# Mutating a nanobody against a Blastocystis HIT domain protein

The target was a HIT domain-containing protein from Blastocystis sp. subtype 1: MMHPGCAVRAMATGESTLFEKIANKSIPSKLLFEDDVCCAFYDVHPCAPVHFLVVPKKCENLTQLRYMRDDQEALVGHLMHVASKLAIREGLGDGYRIVVNDGKDALQSVFHLHIHVIGGKKCGWPPI

The starting nanobody, numbered sequentially like the target, was: QVQLVESGGGSVQAGGSLRLSCAASGRTDDTAFTAWFRQAPGKERENVAVISFLGLRKYYAESVKGRFTISRDNAKNTVYLQMNSLKPEDTAVYYCAARNDSSPKNFGEEEFAYWGQGTQVTVSS

A model of the two together, with the target as the first chain:
């Protein structure tokens, strides 16, 4: 069930998310990758030697993974594929971890879907 | 196939600077690492610097740390080597090389599949 406050607030303000501003270059930022529908940029608080985000250029109510519509399945699949290809090209052939945070207990702070790609060191287990 | 073309070589006095460029073309989608190598007369070719595709991973030979900087501009498919505080022992032919394997464990010349023709750098006293 979609949370009404989140969806209404995003649509009612018409305000671009931080990641939309990065993607449309309204905020000076170095894009690591860009295609027609998505972009990648480094995380400003990296937790590993390689830590970047892959995001759709437009939020389109995809504030959290739980709100993905059926017609956005191809988009999210593309984001995952881009994340995987960029990870390999970034020298993470020995392994990497992908993280999507959804909601408060996952400490999500930007309500625009973003995929973390994390690597360049041996990851821990359990994951938290 | 990936084609690599170096430019920016030349002669400079010790203490000077040069910037090498490596323009890549062809099927560059598969490359993970791009590197600069150099070969002085009578010596084996040695790795100088390596950069990953997004540029978040960079590696330098001990002999050039603090003096050389590797960088890239993916809009131009070009990798650069900024060489500062040049010394006569930096005199060599500099080669650009690329590889698809994404493991960061070994950057010997045998691990690189694609090579440019080289550009001469000469540093005089």
């Amino acid at each position: 069930m979609m949370h009404p406050g989140c969806a209404v607030r995003a649509m009612a303000t018409g305000e671009s998310t931080l990641f939309e501003k990065i993607a449309n270059k309204s905020i000076p930022s170095k894009l690591l990758f860009e295609d027609d529908v998505c972009c990648a940029f480094y995380d400003v608080h990296p937790c590993a030697p390689v830590h970047f985000l892959v995001v759709p250029k437009k939020c389109e109510n995809l504030t959290q993974l739980r709100y993905m519509r059926d017609d956005q399945e191809a988009l999210v699949g593309h984001l995952m594929h881009v994340a995987s290809k960029l990870a390999i090209r970034e020298g993470l052939g020995d392994g990497y971890r992908i993280v999507v945070n959804d909601g408060k207990d996952a400490l999500q702070s930007v309500f625009h879907l973003h995929i973390h790609v994390i690597g360049g060191k041996k990851c821990g287990w359990p994951p938290i | 196939q990936v084609q690599l073309v170096e430019s920016g070589g030349g002669s400079v006095q010790a203490g000077g600077s040069l910037r090498l460029s490596c323009a890549a073309s062809g099927r560059t989608d598969d490359t993970a690492f791009t590197a600069w190598f150099r070969q002085a007369p009578g010596k084996e070719r040695e790795n100088v610097a390596v950069i990953s595709f997004l540029g978040l991973r960079k590696y330098y030979a001990e002999s050039v740390k603090g003096r050389f900087t590797i960088s890239r501009d993916n809009a131009k498919n070009t990798v650069y080597l900024q060489m500062n505080s040049l010394k006569p022992e930096d005199t060599a032919v500099y080669y650009c090389a690329a590889r698809n394997d994404s493991s960061p464990k070994n950057f010997g010349e045998e691990e690189f599949a694609y090579w440019g023709q080289g550009t001469q750098v000469t540093v005089s006293s």

All structures and binding outcomes here came from computation, not experiment.

## Tyrosine in place of Phe33

The first candidate altered Phe33 in the nanobody's CDR1, whose ring rested on target Gly91. This mutation was expected to reduce affinity sharply, and no reliable complex emerged. Tyrosine adds only a hydroxyl, so the site may lack room or a partner for that group.

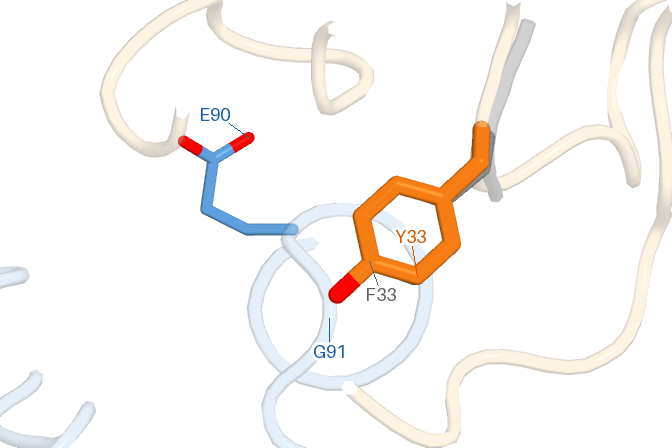
Tyrosine in place of Phe33 near target Glu90 and Gly91, with the old side chain gray, the new one orange and target residues blue. In every panel, a dashed line is a polar contact in that particular model; the discussion ignores those that don't recur across predictions.

## Arginine in place of Lys105

Lys105 in CDR3 formed a salt bridge with target Asp94. Arginine was expected to leave affinity essentially unchanged, and the parent stayed. The bridge persisted, suggesting that either positive side chain could serve.

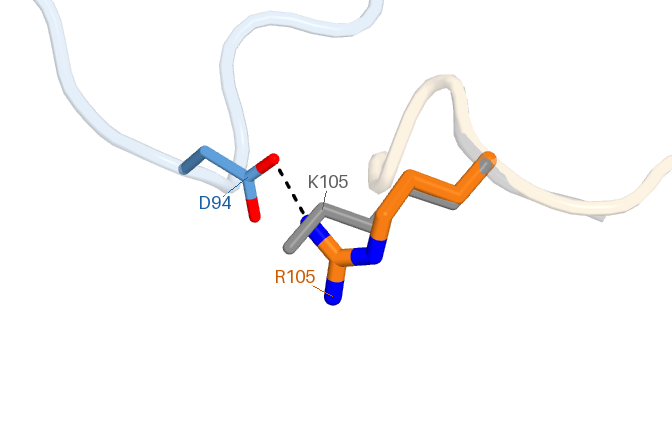
Arginine in place of Lys105, with target Asp94.

## Proline in place of Thr28, aspartate in place of Ser102

Thr28 in CDR1 made a backbone hydrogen bond to target Arg89. Ser102 in CDR3 touched target Ile88 and Gly91 and hydrogen-bonded to the backbones of Ile88 and Gly93.

The pair was expected to reduce affinity. Proline kept its bond, but aspartate retained only the Ile88 contact, and CDR2 also lost contacts. Serine's small hydroxyl probably suited this stretch of backbone better, though neither mutation was isolated.

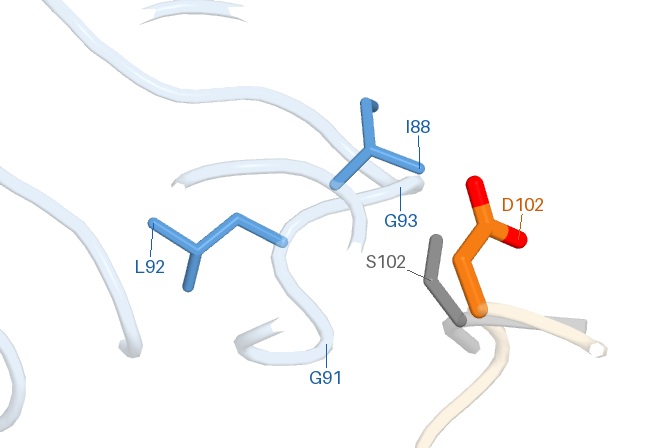
Aspartate in place of Ser102, with target Ile88, Gly91 and Gly93.

## Histidine in place of Phe53, alanine in place of Leu54

In CDR2, Phe53 lay against target Leu86 and Arg89, with backbone bonds to Arg89 and Glu90. Leu54 nestled among target Leu32, Phe52, Leu86 and Glu90, also bonding to Glu90 through its backbone.

A large reduction in affinity was expected, and the candidate found no dependable pose. A more polar ring and a shortened side chain plausibly left this hydrophobic patch poorly covered.

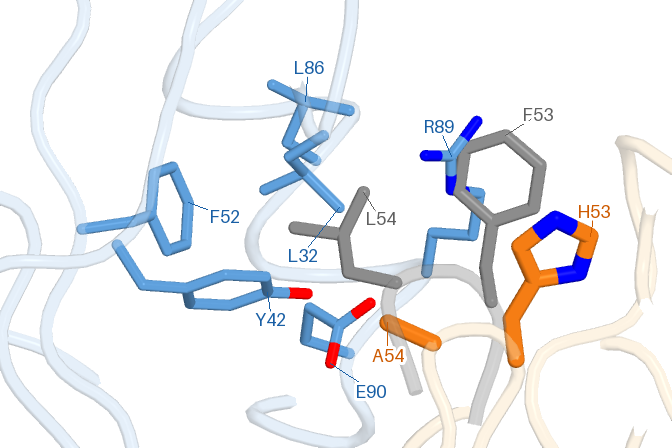
Histidine in place of Phe53 and alanine in place of Leu54, with target Leu32, Phe52, Leu86 and Arg89.

## Arginine in place of Ser52, aspartate in place of Lys105

The nanobody's Ser52, in CDR2, touched and hydrogen-bonded to target Glu90, while Lys105 paired with target Asp94. These mutations were expected to reduce affinity greatly, leaving no credible complex. Arginine may have crowded Glu90, aspartate may have repelled Asp94, or both.

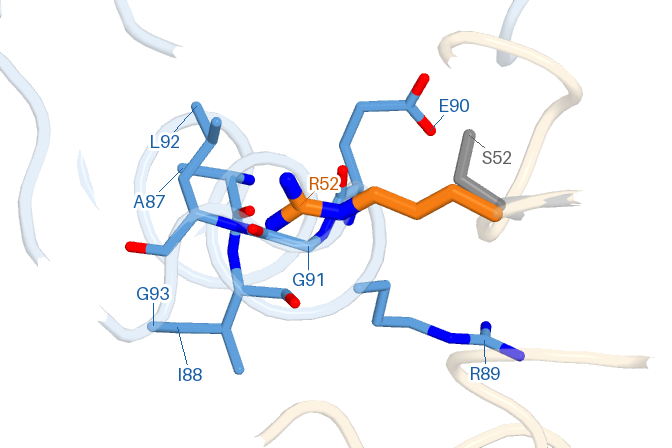
Arginine in place of Ser52, overlaid on the parent's pose, with target Arg89, Glu90 and Gly91.

## Arginine in place of Asp29, asparagine in place of Ser102

Asp29 in CDR1 bonded through its backbone to target Arg89, and Ser102 held the target's Ile88 and Gly93 backbones. This candidate, too, was expected to reduce affinity.

Arginine preserved the Arg89 bond, but asparagine, like aspartate, merely touched Ile88. Because asparagine is neutral, size seemed a likelier shared problem than charge, although the accompanying mutations clouded both results.

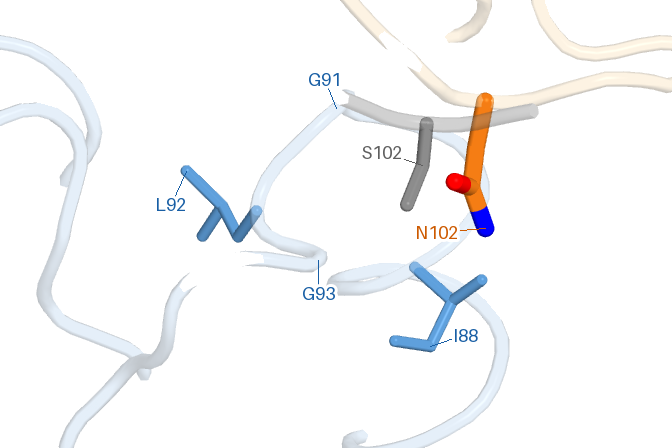
Asparagine in place of Ser102, with target Ile88, Gly91 and Gly93.

## Isoleucine in place of Phe53, serine in place of Leu54

Phe53 and Leu54 together covered the target's Leu32, Phe52 and Leu86. Replacing them was expected to reduce affinity steeply, and no trustworthy pose resulted. Losing the broad ring while putting a small polar group against greasy residues probably undermined the packing.

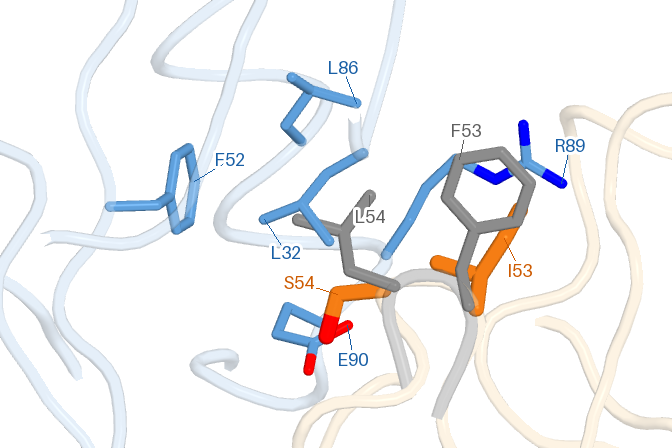
Isoleucine in place of Phe53 and serine in place of Leu54, overlaid on the parent's pose, with target Leu32, Phe52 and Leu86.

## Isoleucine in place of both Thr31 and Leu54

Thr31 in CDR1 bonded to target Arg89 through both backbone and side chain, while Leu54 occupied the hydrophobic patch. The expected reduction in affinity was large, with no convincing complex. Isoleucine lacks threonine's hydroxyl and branches closer to the backbone than leucine, so either bonding or shape could have suffered.

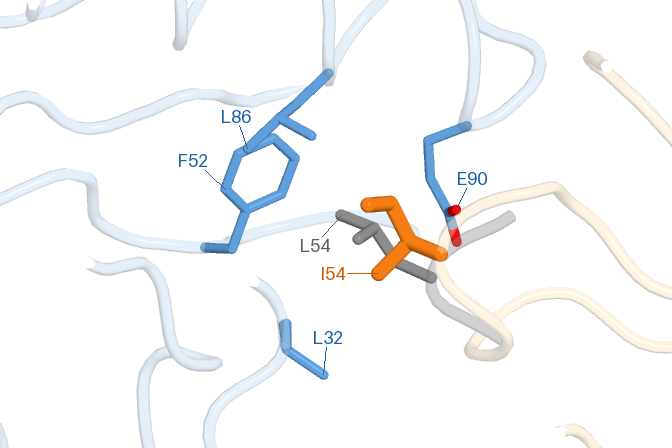
Isoleucine in place of Leu54, overlaid on the parent's pose, with target Leu32, Phe52 and Leu86.

## Arginine in place of Leu56

Leu56 in CDR2 leaned on target Val50 and Glu90 and made a backbone bond to the latter. Arginine was expected to reduce affinity severely, and its placement was uncertain. Despite the nearby acid, a long charged side chain apparently suited this surface less than a compact hydrophobic one.

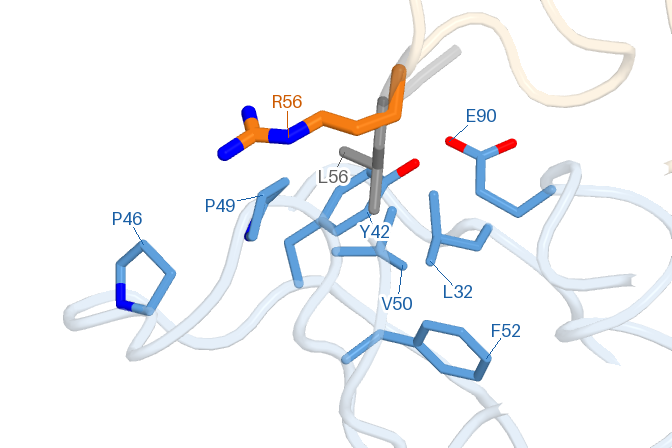
Arginine in place of Leu56, with target Val50, Phe52 and Glu90.

## Glutamine in place of Ser52

This candidate changed only Ser52, a hydrogen-bond partner of target Glu90. It was expected to reduce affinity drastically and yielded no reliable pose. Glutamine can also donate hydrogen bonds, so, as with arginine, bulk was the likely obstacle.

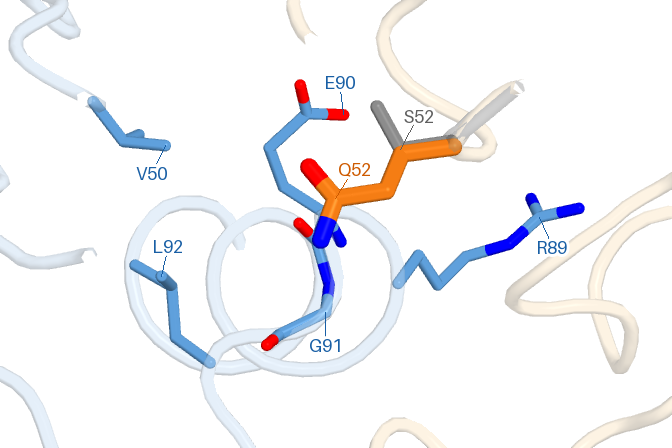
Glutamine in place of Ser52, overlaid on the parent's pose, with target Arg89, Glu90 and Gly91.

## Valine in place of Ala32

Ala32 in CDR1 rested against target Arg89. Valine was expected to enhance affinity, and this candidate became the parent. The Arg89 contact remained, and the nanobody's Arg57 gained packing against target Glu90. Two extra methyl groups may have fitted more snugly along arginine's hydrocarbon stem.

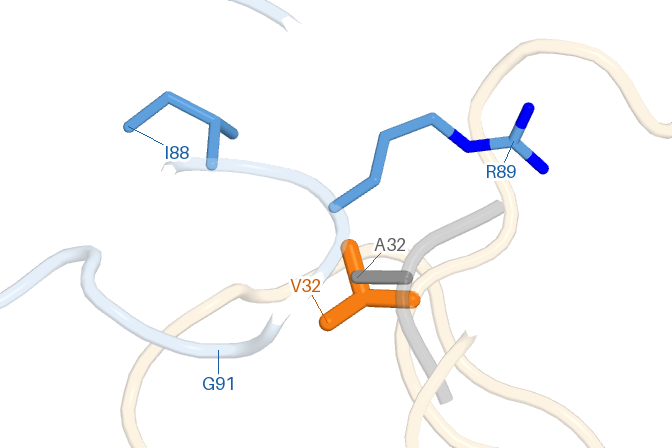
Valine in place of Ala32, with target Ile88, Arg89 and Gly91.

## Glutamine in place of Val32, methionine in place of Leu54

The parent's Val32 touched target Arg89, and its Leu54 sat in the hydrophobic patch. Together, the mutations were expected to reduce affinity substantially, so valine and leucine stayed.

Both new residues kept their predecessors' contacts, although Arg57 lost its packing on target Glu90. The contacts did little to explain so large a drop; longer, more flexible side chains may have fitted less well.

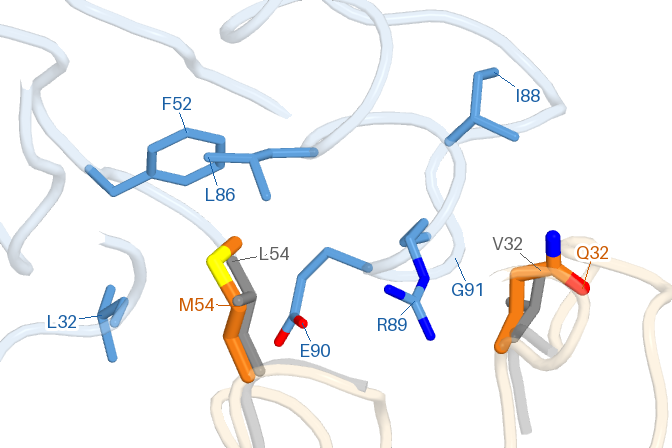
Glutamine in place of Val32 and methionine in place of Leu54, with target Leu32, Phe52, Leu86 and Arg89.

## Alanine in place of Asp30, serine in place of Arg99

Asp30 in CDR1 only grazed target Arg89, and Arg99 in CDR3 had no lasting target contact. The combination was expected to enhance affinity, and both mutations were carried forward.

Neither new residue engaged the target more. Elsewhere, Leu56 reached target Phe52 and Ser103 bonded to target Asp94, while Phe53 and Ser102 each lost a hydrogen bond and Arg57 some packing. The benefit was probably indirect, perhaps from loops settling differently, and could not be assigned to either mutation.

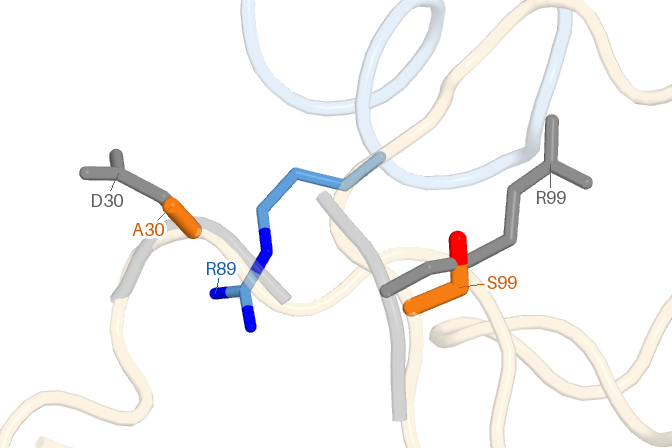
Alanine in place of Asp30 and serine in place of Arg99, with target Arg89.

## Proline in place of Thr31, leucine in place of Val32

In the new parent, Thr31 made a backbone bond to target Arg89, and Val32 lay against the same residue. Affinity was expected to fall sharply with this pair.

Leucine still touched Arg89, but proline scarcely did, and Thr28, Ser52 and Arg57 each lost an interaction. Proline's rigid ring or leucine's extra bulk may have displaced CDR1.

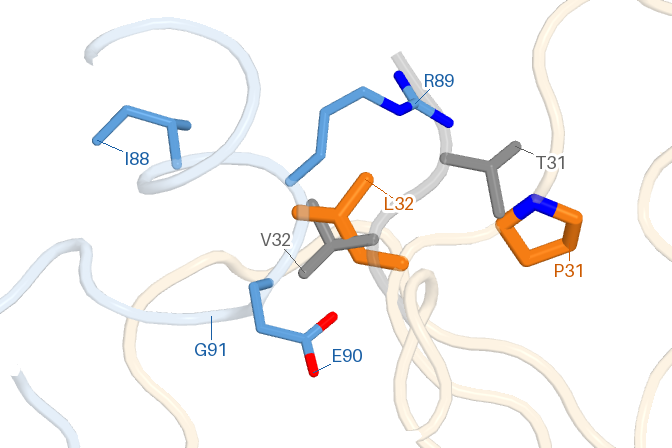
Proline in place of Thr31 and leucine in place of Val32, with target Ile88, Arg89 and Glu90.

## Asparagine in place of Gly55

Gly55, between Leu54 and Leu56 in CDR2, only brushed target Glu90. Asparagine was expected to reduce affinity heavily, and no dependable complex formed. The loop may have needed glycine's backbone freedom or its lack of a side chain.

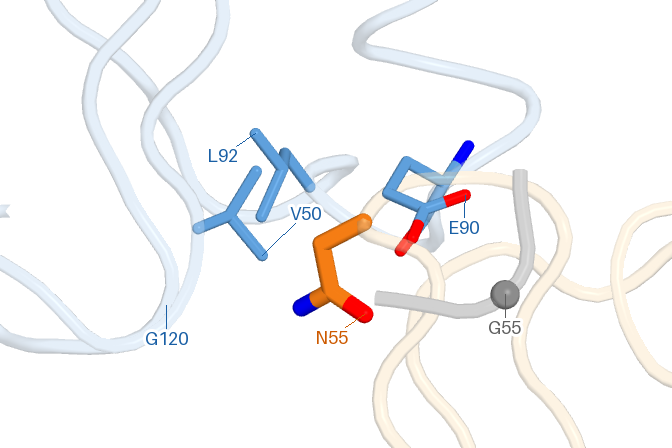
Asparagine in place of Gly55, overlaid on the parent's pose, with target Val50 and Glu90.

## Glutamine in place of Ser102

Ser102 now touched target Ile88 and shared a backbone bond with target Gly93. Glutamine was expected to reduce affinity and was not adopted. Both interactions survived, so contacts did not explain the result, but it matched the earlier hints that small size mattered here.

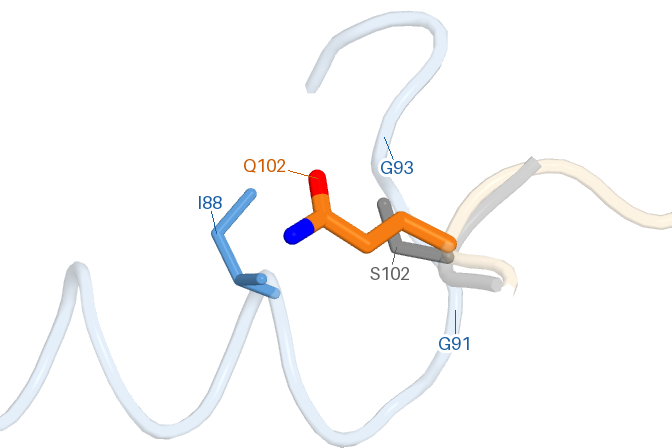
Glutamine in place of Ser102, with target Ile88, Gly91 and Gly93.

## The resulting nanobody

The best design carried alanine in place of Asp30, valine in place of Ala32 and serine in place of Arg99. Together they were expected to enhance affinity greatly over the start, with moderate confidence in the modelled interface.

Its sequence was: QVQLVESGGGSVQAGGSLRLSCAASGRTDATVFTAWFRQAPGKERENVAVISFLGLRKYYAESVKGRFTISRDNAKNTVYLQMNSLKPEDTAVYYCAASNDSSPKNFGEEEFAYWGQGTQVTVSS

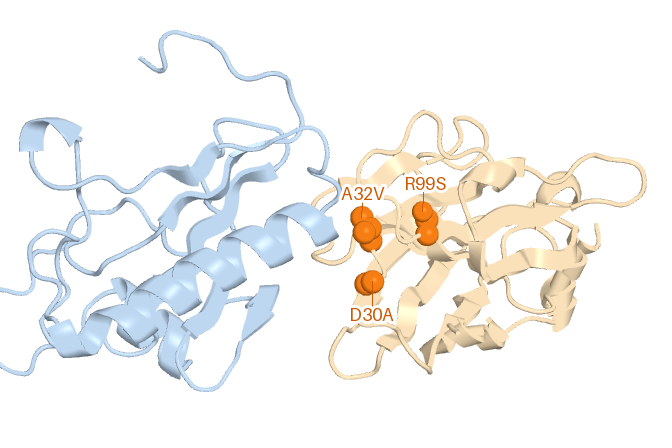
The whole complex, with the target pale blue, the nanobody pale orange and the mutated side chains as orange spheres.

## What the predictions favored for this target

The interface centered on the target's helical Arg89 and Glu90 and the loop after them. Against Arg89, the predictions favored CDR1 backbone bonds and a compact valine at nanobody position 32, with Phe33 covering target Gly91. Around Glu90, they favored a small Ser52, a flexible Gly55 and the retained Arg57.

The target's Leu32, Phe52 and Leu86 appeared to want hydrophobic cover from Phe53, Leu54 and Leu56, although positions 53 and 54 were only changed in paired mutations. In CDR3, a small Ser102 suited target Ile88 and Gly93. Ser103 bonded to target Asp94, while Lys105's salt bridge no longer featured.

The predictions disfavored larger side chains at nanobody positions 52, 55 and 102, an added hydroxyl at 33 and arginine at 56. They rewarded keeping CDR2 intact, modestly enlarging position 32 and jointly trimming two charged residues that made little or no target contact.